# Reading a minibinder's interface with a cupin barrel

The target is a Cupin 2 conserved barrel domain-containing protein from Bacteroidota, or possibly one domain of it. The binding site lies mostly on beta strands, where exposed aromatic and aliphatic side chains sit beside several glutamates.

Target sequence: MNITELHQNDKEVSAVNLFKGELGTSTAIQLKRHGTLKEHATKTPALLLCITGLVSYEDETEKEVVLEPGDFIHIVPAVKHWLYASVPSQLVLLK

Starting minibinder, 90 residues: SRLVVRVRVLKPGFLAEIIQRIPADNLEDELRGWIGKRISLNLRFKDGRPASFSGIVIEVRHAAEFTYVFMVVLDDDGEEVDVAVSLLPQ

Folding the sequences together gives this model.
């Protein structure tokens, strides 16, 4: 099974449960080219992992990171952030 | 009226940037005026190696809450590549 199969490809941005464990969850996130995940914040610490593509991360503290495949970033709780995909991209969010 | 900008090429396997001056009063207006024109950039990869990027600007985008403007550039290989441009304080 491939994570790309989890998404309906008619959306600019798609988020689907990937795995629900006893104490945490993982979410598969797909962005089309030029897709934008608008302002978002998490209640808990999270890790965002880029699987394929090229995604820009920026947050309200002015932190700027570009994620290539295999790159990941820690998301600080309650900090507003947003994502932009320069190419079709697949990510996983771990909580 | 000169703007200091950071220009980043956002191409898979080719992340490179440069800081340069642009004679302009407003960044987004200036970049929109570049649509249809050829640009050439001498940039650096993260490790400091020189990089060259050129192509024709075909679109200017301002994505959501991002503080910078994106150009879509048709590069010399025929690929559409995002180039992010942000205004730096002087």
């Amino acid at each position: 099974m491939n994570i790309t199969e989890l998404h309906q490809n008619d959306k600019e941005v798609s988020a689907v449960n990937l795995f629900k464990g006893e104490l945490g969850t993982s979410t598969a996130i797909q962005l089309k080219r030029h897709g934008t995940l608008k302002e978002h914040a998490t209640k808990t610490p999270a890790l965002l992992l880029c699987i394929t593509g090229l995604v820009s991360y920026e947050d309200e503290t002015e932190k700027e990171v570009v994620l290539e495949p295999g790159d990941f970033i820690h998301i600080v709780p309650a900090v507003k952030h947003w994502l932009y995909a320069s190419v079709p991209s697949q990510l996983v969010l771990l909580k | 009226s000169r703007l200091v900008v950071r220009v980043r090429v956002l191409k898979p396997g080719f992340l490179a940037e440069i800081i340069q001056r642009i004679p302009a009063d407003n960044l987004e207006d200036e970049l929109r005026g570049w649509i249809g024109k050829r640009i050439s950039l001498n940039l650096r990869f993260k490790d400091g190696r020189p990089a060259s990027f050129s192509g024709i600007v075909i679109e200017v985008r301002h994505a959501a809450e991002f503080t910078y403007v994106f150009m879509v550039v048709l590069d010399d290989d025929g690929e559409e590549v995002d180039v992010a441009v942000s205004l730096l304080p002087q």

In the starting complex, a binder loop lays Phe66 against the target's Glu58, Trp82, Leu83 and Tyr84. Binder Asp82 hydrogen-bonds to target His34, Tyr84 and Ser86, while binder Arg6 and Arg8 form salt bridges with target Glu64.

Every structure here, and every gain, loss or lack of change, is computed rather than measured. Each mutant is made from the best design so far, called the baseline, and is compared with it.

## The aromatic patch and its polar rim

Following F66L, predicted binding to the target is greatly reduced. The binder's phenylalanine spans target Glu58, Trp82, Leu83 and Tyr84, whereas the leucine mutant cannot be placed reliably on the target. Leucine is hydrophobic too, but it lacks the broad, flat ring that probably suits this patch. The baseline keeps Phe66.

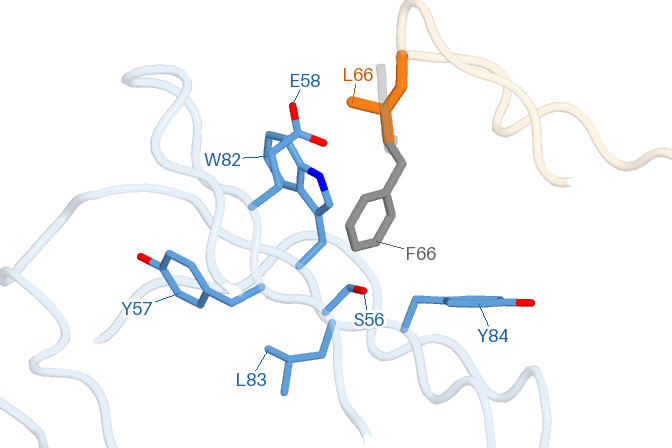
F66L laid onto the baseline's pose near target Glu58, Trp82 and Tyr84, with the old side chain gray, the new one orange and target residues blue. The close-ups each come from a single predicted structure, whose polar contacts are dashed; a bond that most other predictions lack is treated as absent in the text.

After D82H, the binder is expected to bind much more loosely. Asp82, on the binder's sixth strand, hydrogen-bonds to target His34, Tyr84 and Ser86. With histidine there is no dependable model of the complex, and the mutation is dropped. A bulkier ring presumably cannot reproduce the compact carboxylate's arrangement of hydrogen-bond acceptors.

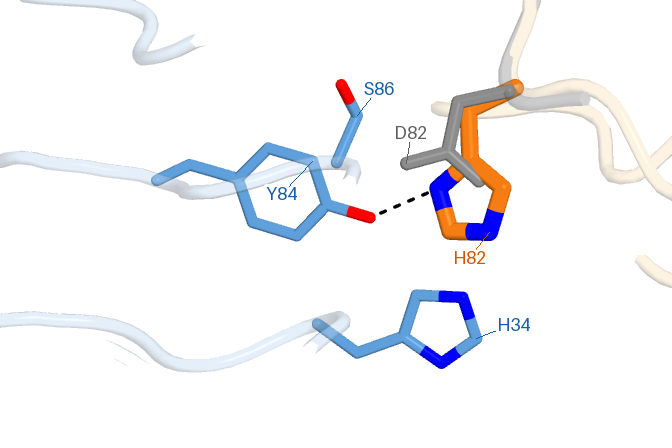
D82H beside target His34, Tyr84 and Ser86.

The predicted effect of D82N on binding, judged against the baseline, is a large reduction. Asparagine has nearly the shape of aspartate, yet it too leaves the binder's placement uncertain. It removes the charge and turns an acceptor into a donor, which suggests that target His34, Tyr84 and Ser86 favor the carboxylate itself. The aspartate stays.

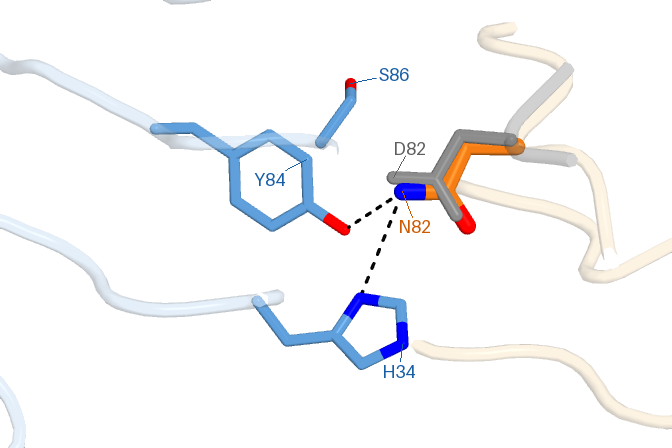
D82N beside target His34, Tyr84 and Ser86.

Grafting F66T onto the baseline greatly loosens its modelled grip on the target. Threonine is short, branched and partly polar, so it is unlikely to cover target Trp82 and Tyr84 as the ring does, and no convincing bound arrangement emerges. Like leucine, it is set aside, and the starting design remains the baseline.

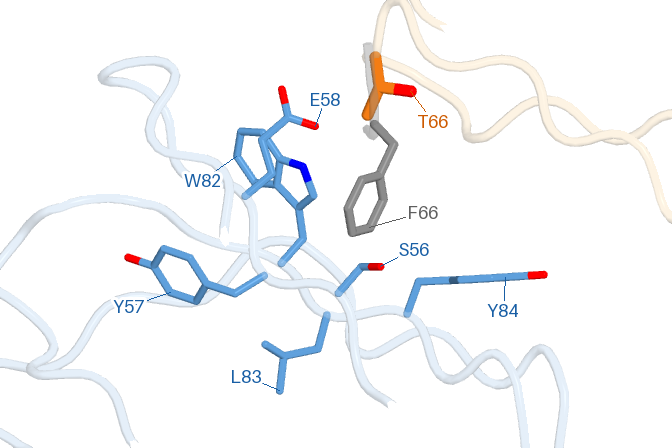
F66T laid onto the baseline's pose near target Glu58, Trp82, Leu83 and Tyr84.

## The loop facing the target's glutamates

E65S seems to help predicted binding. Binder Glu65 rests on target Trp82 but brings its negative charge close to target Glu39. Serine keeps the tryptophan contact, adds a backbone hydrogen bond to it and carries no charge. Relief of repulsion is a plausible reason for the gain, and this mutant becomes the baseline.

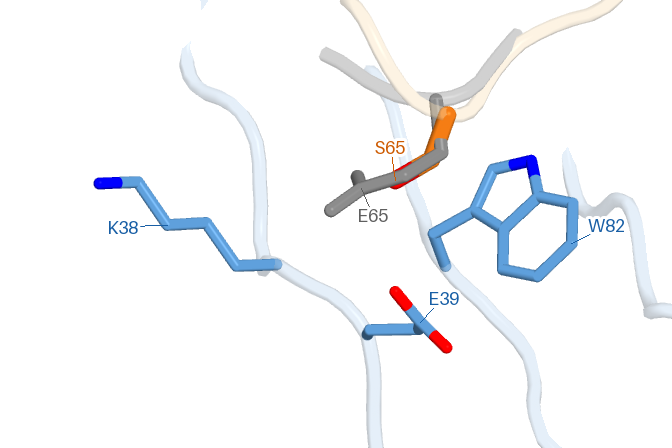
E65S with target Lys38, Glu39 and Trp82.

From what the model says, L10V/S65N likely diminishes binding. Binder Asn65 retains the contacts with target Trp82 and adds hydrogen bonds to target Glu39. In another binder loop, the shorter Val10 touches target Leu54, where leucine touches Val66. Either mutation could be responsible, and neither is kept. Notice that extra hydrogen bonds do not guarantee a better design.

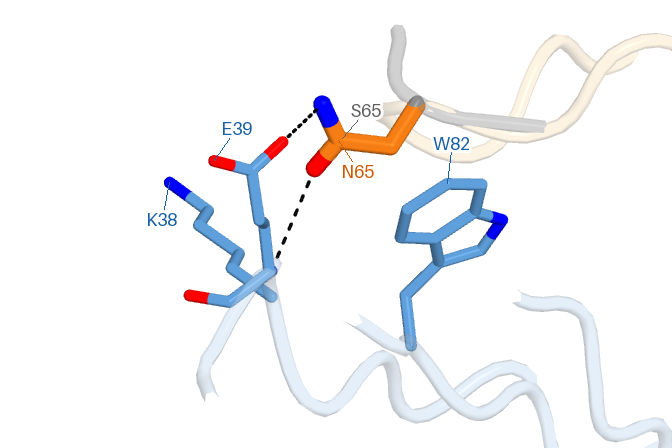
S65N with target Lys38, Glu39 and Trp82.

Following T67R, computed binding is essentially unaltered. In the binder's loop, arginine preserves the backbone hydrogen bond and packing with target Glu58, loses threonine's side-chain hydrogen bond and reaches target Glu62. A positive charge looks well suited to this acidic surface, but no salt bridge forms here. The baseline retains Thr67.

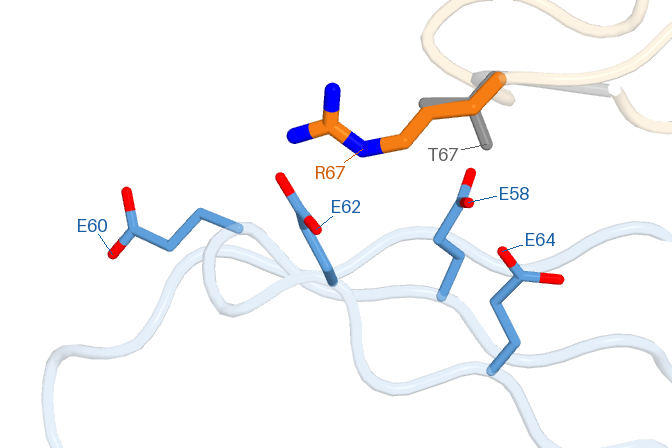
T67R among target Glu58, Glu60, Glu62 and Glu64.

After Y68T, the binder is predicted to bind tighter. Binder Tyr68 lies against target Glu64, while the smaller threonine only grazes Glu58 and Glu64. Elsewhere, binder Phe70 gains contact with target Ser56, and binder Ser86 hydrogen-bonds to target Glu64. Binder Ser65 loses its backbone bond to target Trp82, and binder Thr67 its packing against target Glu58. Removing the bulky ring may let the neighboring strands settle closer. The mutation is carried forward.

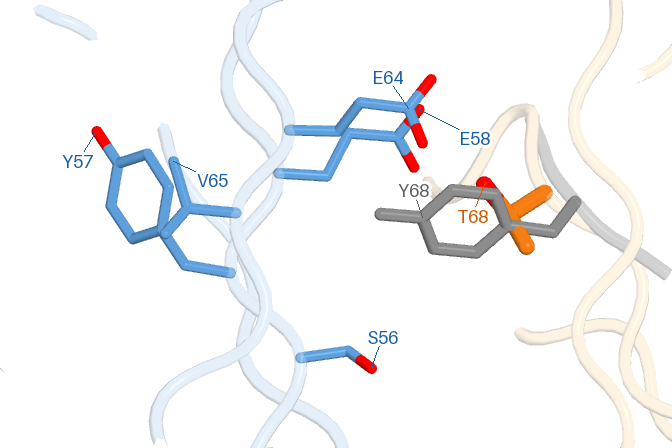
Y68T near target Ser56, Glu58 and Glu64.

## The scaffold, the central ring and the acidic edge

Judged against the baseline, the computed effect of R21E/L87P is an improvement. These positions, on the binder's second and sixth strands, make no lasting target contact before or after. A hydrogen bond appears between binder Thr68 and target Glu58, so the effect may be indirect, but the contacts do not show how it arises or which mutation matters. Both join the baseline.

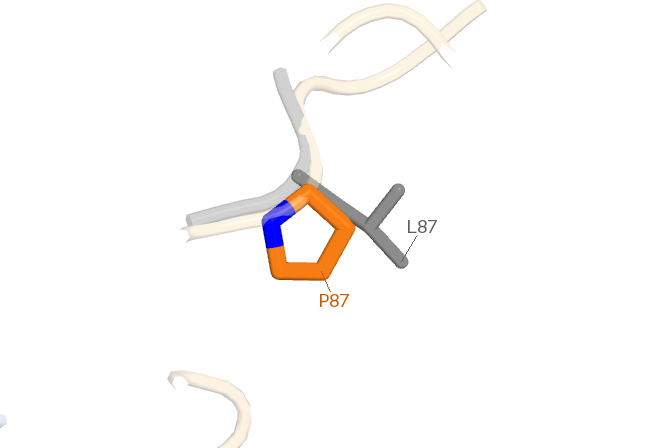
L87P, with no target residue close enough to be drawn.

Grafting R8F/F66W onto the baseline sharply loosens its predicted grip. On the binder's first strand, Phe8 keeps arginine's contact with target Val66 but loses the salt bridge to Glu64. Binder Trp66 still covers the aromatic patch but no longer touches target Ser56, and several peripheral contacts shift. The lost charge, the larger ring or both could be at fault, and the pair is discarded.

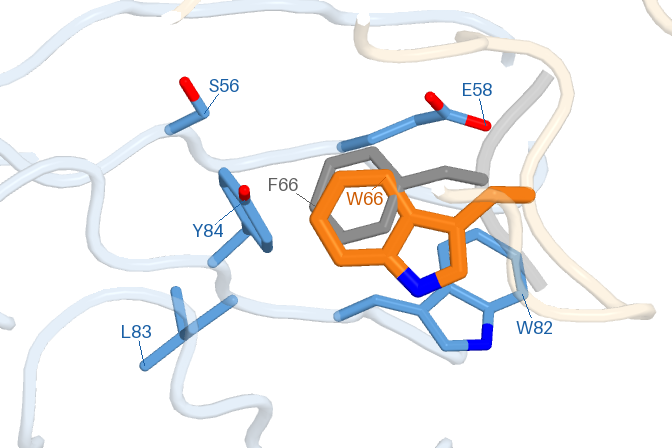
F66W against target Ser56, Glu58, Trp82 and Tyr84.

K46R/P89R seems binding-neutral in the prediction. Binder Lys46, in a loop, has no persistent partner, whereas Arg46 forms salt bridges with target Glu68 and Asp71 and a hydrogen bond to the backbone of target Val66. Binder Arg89 pairs with target Glu62, which proline only brushes. Exposed salt bridges often barely repay the cost of displacing water and restraining long side chains, which may apply here. Neither mutation is adopted.

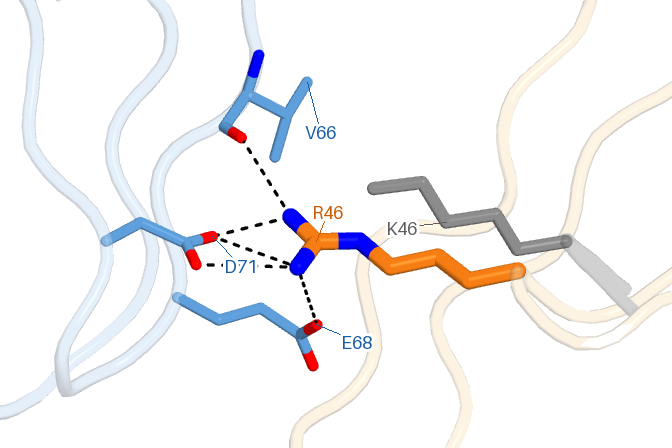
K46R near target Val66, Glu68 and Asp71.

According to the model, T67R on this newer baseline likely has little effect on binding. The binder again gives up threonine's side-chain hydrogen bond to target Glu58 and keeps the backbone one. This time arginine touches target Glu62 and also forms a salt bridge with Glu64, perhaps just offsetting the loss. Threonine stays.

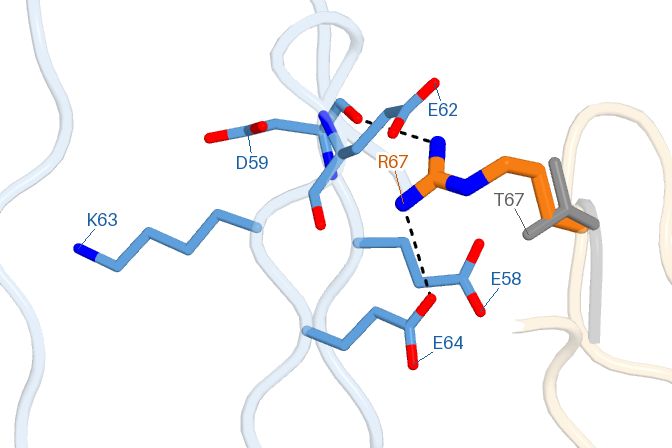
T67R among target Glu58, Glu62 and Glu64.

## The flanks of the site

Following R61W/D82P, predicted binding is greatly reduced. On the binder's fourth strand, Arg61 contacts target His34, while its tryptophan replacement lies against Tyr84. Binder Pro82 touches target Tyr84 and Ser86 but makes none of aspartate's hydrogen bonds. Losing that network would fit the earlier single mutants at this position, although the tryptophan may contribute too. The baseline stands.

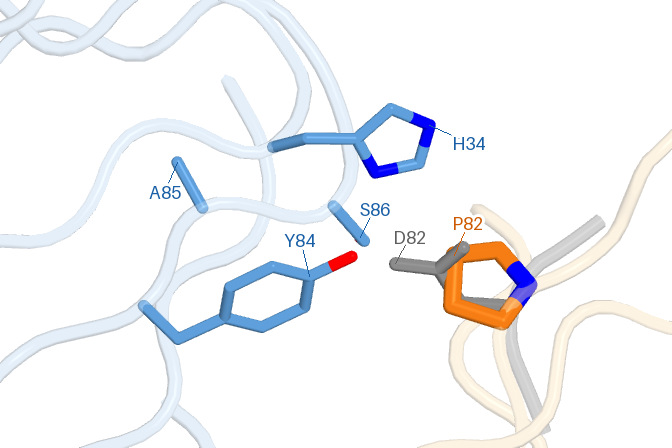
D82P beside target His34, Tyr84 and Ser86.

After L10Y/R61M, the binder is expected to bind far more loosely. In the baseline, binder Leu10 rests on target Val66 and binder Arg61 on target His34. The mutant has no trustworthy bound position from which to read new contacts. Tyrosine might crowd its site, or methionine might be a poor substitute for arginine's polar tip. Both are left behind.

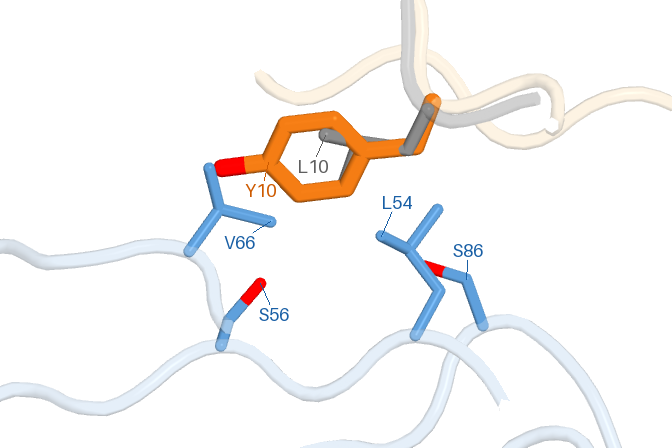
L10Y near target Leu54, Ser56, Val66 and Ser86.

The modelled effect of S65H, judged against the baseline, is neutral. Histidine keeps the binder loop's contact with target Trp82, restores the backbone hydrogen bond to it and touches target Glu39. Since these additions bring no clear benefit, avoiding a negative charge may matter more here than adding contacts. Serine is retained.

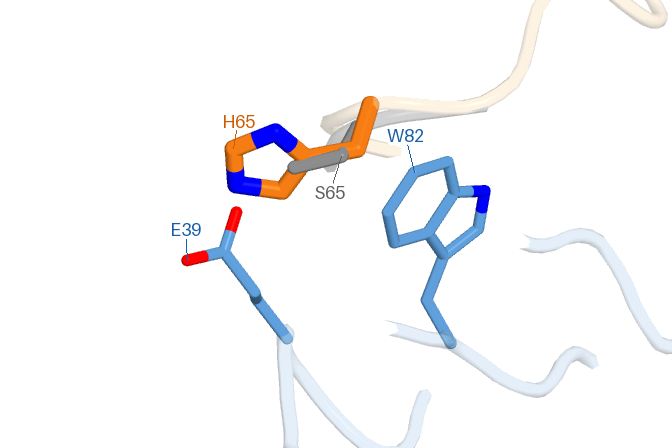
S65H with target Glu39 and Trp82.

Grafting L10I/S86A onto the baseline leaves its predicted grip about the same. Binder Ile10 keeps leucine's contact with target Val66 and also reaches target Leu54 and Ser86. On the binder's sixth strand, Ala86 rests against target Glu64 in place of serine's hydrogen bond. The changes may each be minor or may cancel, and neither is carried forward.

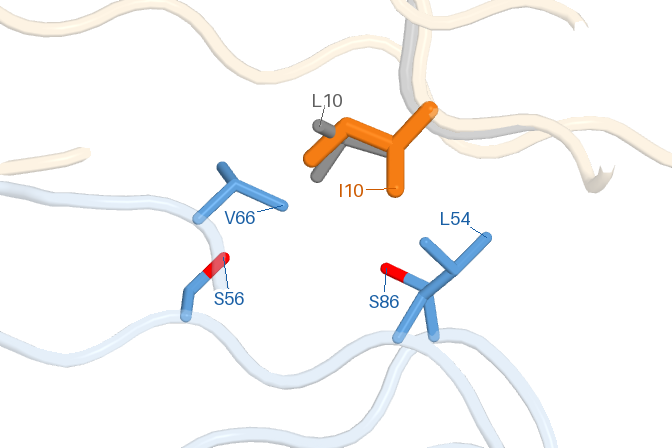
L10I near target Leu54, Val66 and Ser86.

## Around the target's Tyr84 and Glu64

A63P/A84S seems to help computed binding. Binder Pro63 sits against target Tyr84, as alanine does, and binder position 84, on the sixth strand, has no stable target contact in either form. Binder Lys46 gains a salt bridge to target Asp71, while binder Ser86 loses its hydrogen bond to target Glu64. These contacts do not clearly explain the gain. Proline may stiffen the loop carrying Phe66, but its effect is not isolated. The pair enters the baseline.

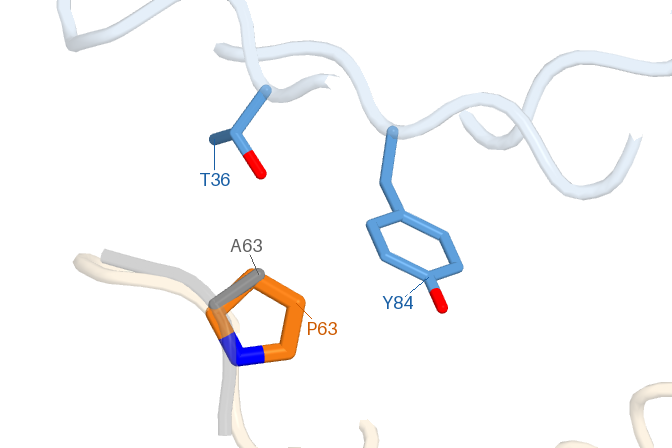
A63P near target Thr36 and Tyr84.

From what the model says, R8Y likely has no appreciable effect on binding. Binder Tyr8 keeps the contact with target Val66 and gives up the salt bridge to target Glu64, which regains its hydrogen bond from binder Ser86. Tolerance of a ring here casts suspicion on F66W in the earlier R8F/F66W mutant, though both the ring and the baseline differ. Arg8 remains.

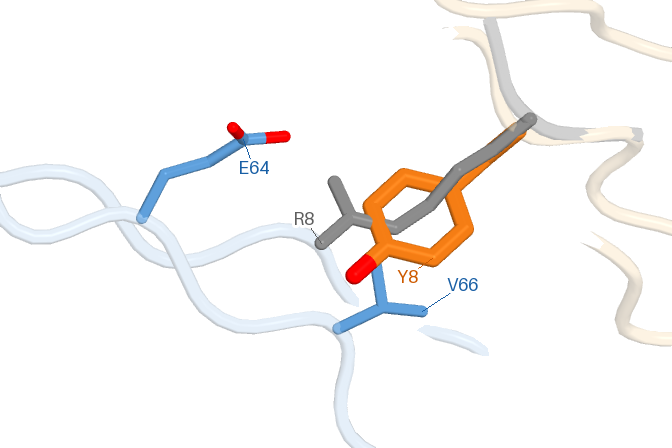
R8Y beside target Glu64 and Val66.

## The interface as a whole

The best design overall carries R21E/A63P/E65S/Y68T/A84S/L87P. It is predicted to bind far better than the starting design, and its interface is modelled with confidence.

Final sequence: SRLVVRVRVLKPGFLAEIIQEIPADNLEDELRGWIGKRISLNLRFKDGRPASFSGIVIEVRHPASFTTVFMVVLDDDGEEVDVSVSPLPQ

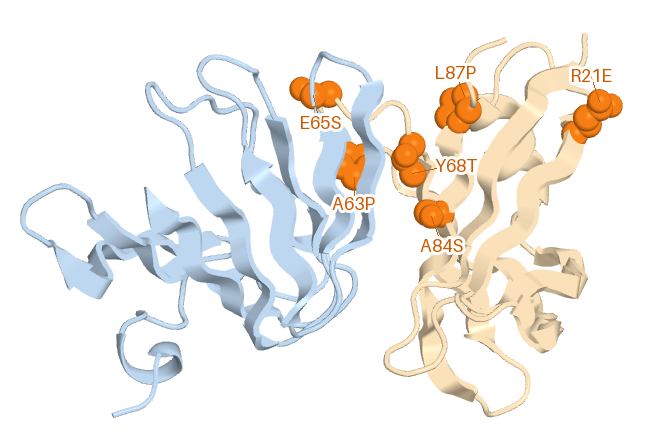
The whole final complex, with the target pale blue, the binder pale orange and side chains that differ from the start as orange spheres.

The predictions favor a binder built around two anchors: phenylalanine at position 66, lying across target Trp82, Leu83 and Tyr84, and aspartate at position 82, hydrogen-bonded to target His34, Tyr84 and Ser86. Every mutant that replaces either fares far worse, even when the substitution looks conservative.

In the surrounding binder loop, they favor an uncharged residue such as serine at 65, threonine over tyrosine at 68, and a backbone at 67 that can bond to target Glu58. Leucine at binder position 10 covers target Val66, and isoleucine appears acceptable. R21E/L87P and A63P/A84S are supported only as pairs.

Basic binder residues at 6, 8 and 46 complement the target's acidic edge, but adding further salt bridges brings no clear predicted gain. Above all, the predictions favor preserving both anchors while avoiding a negative charge near target Glu39 and a bulky ring at binder position 68.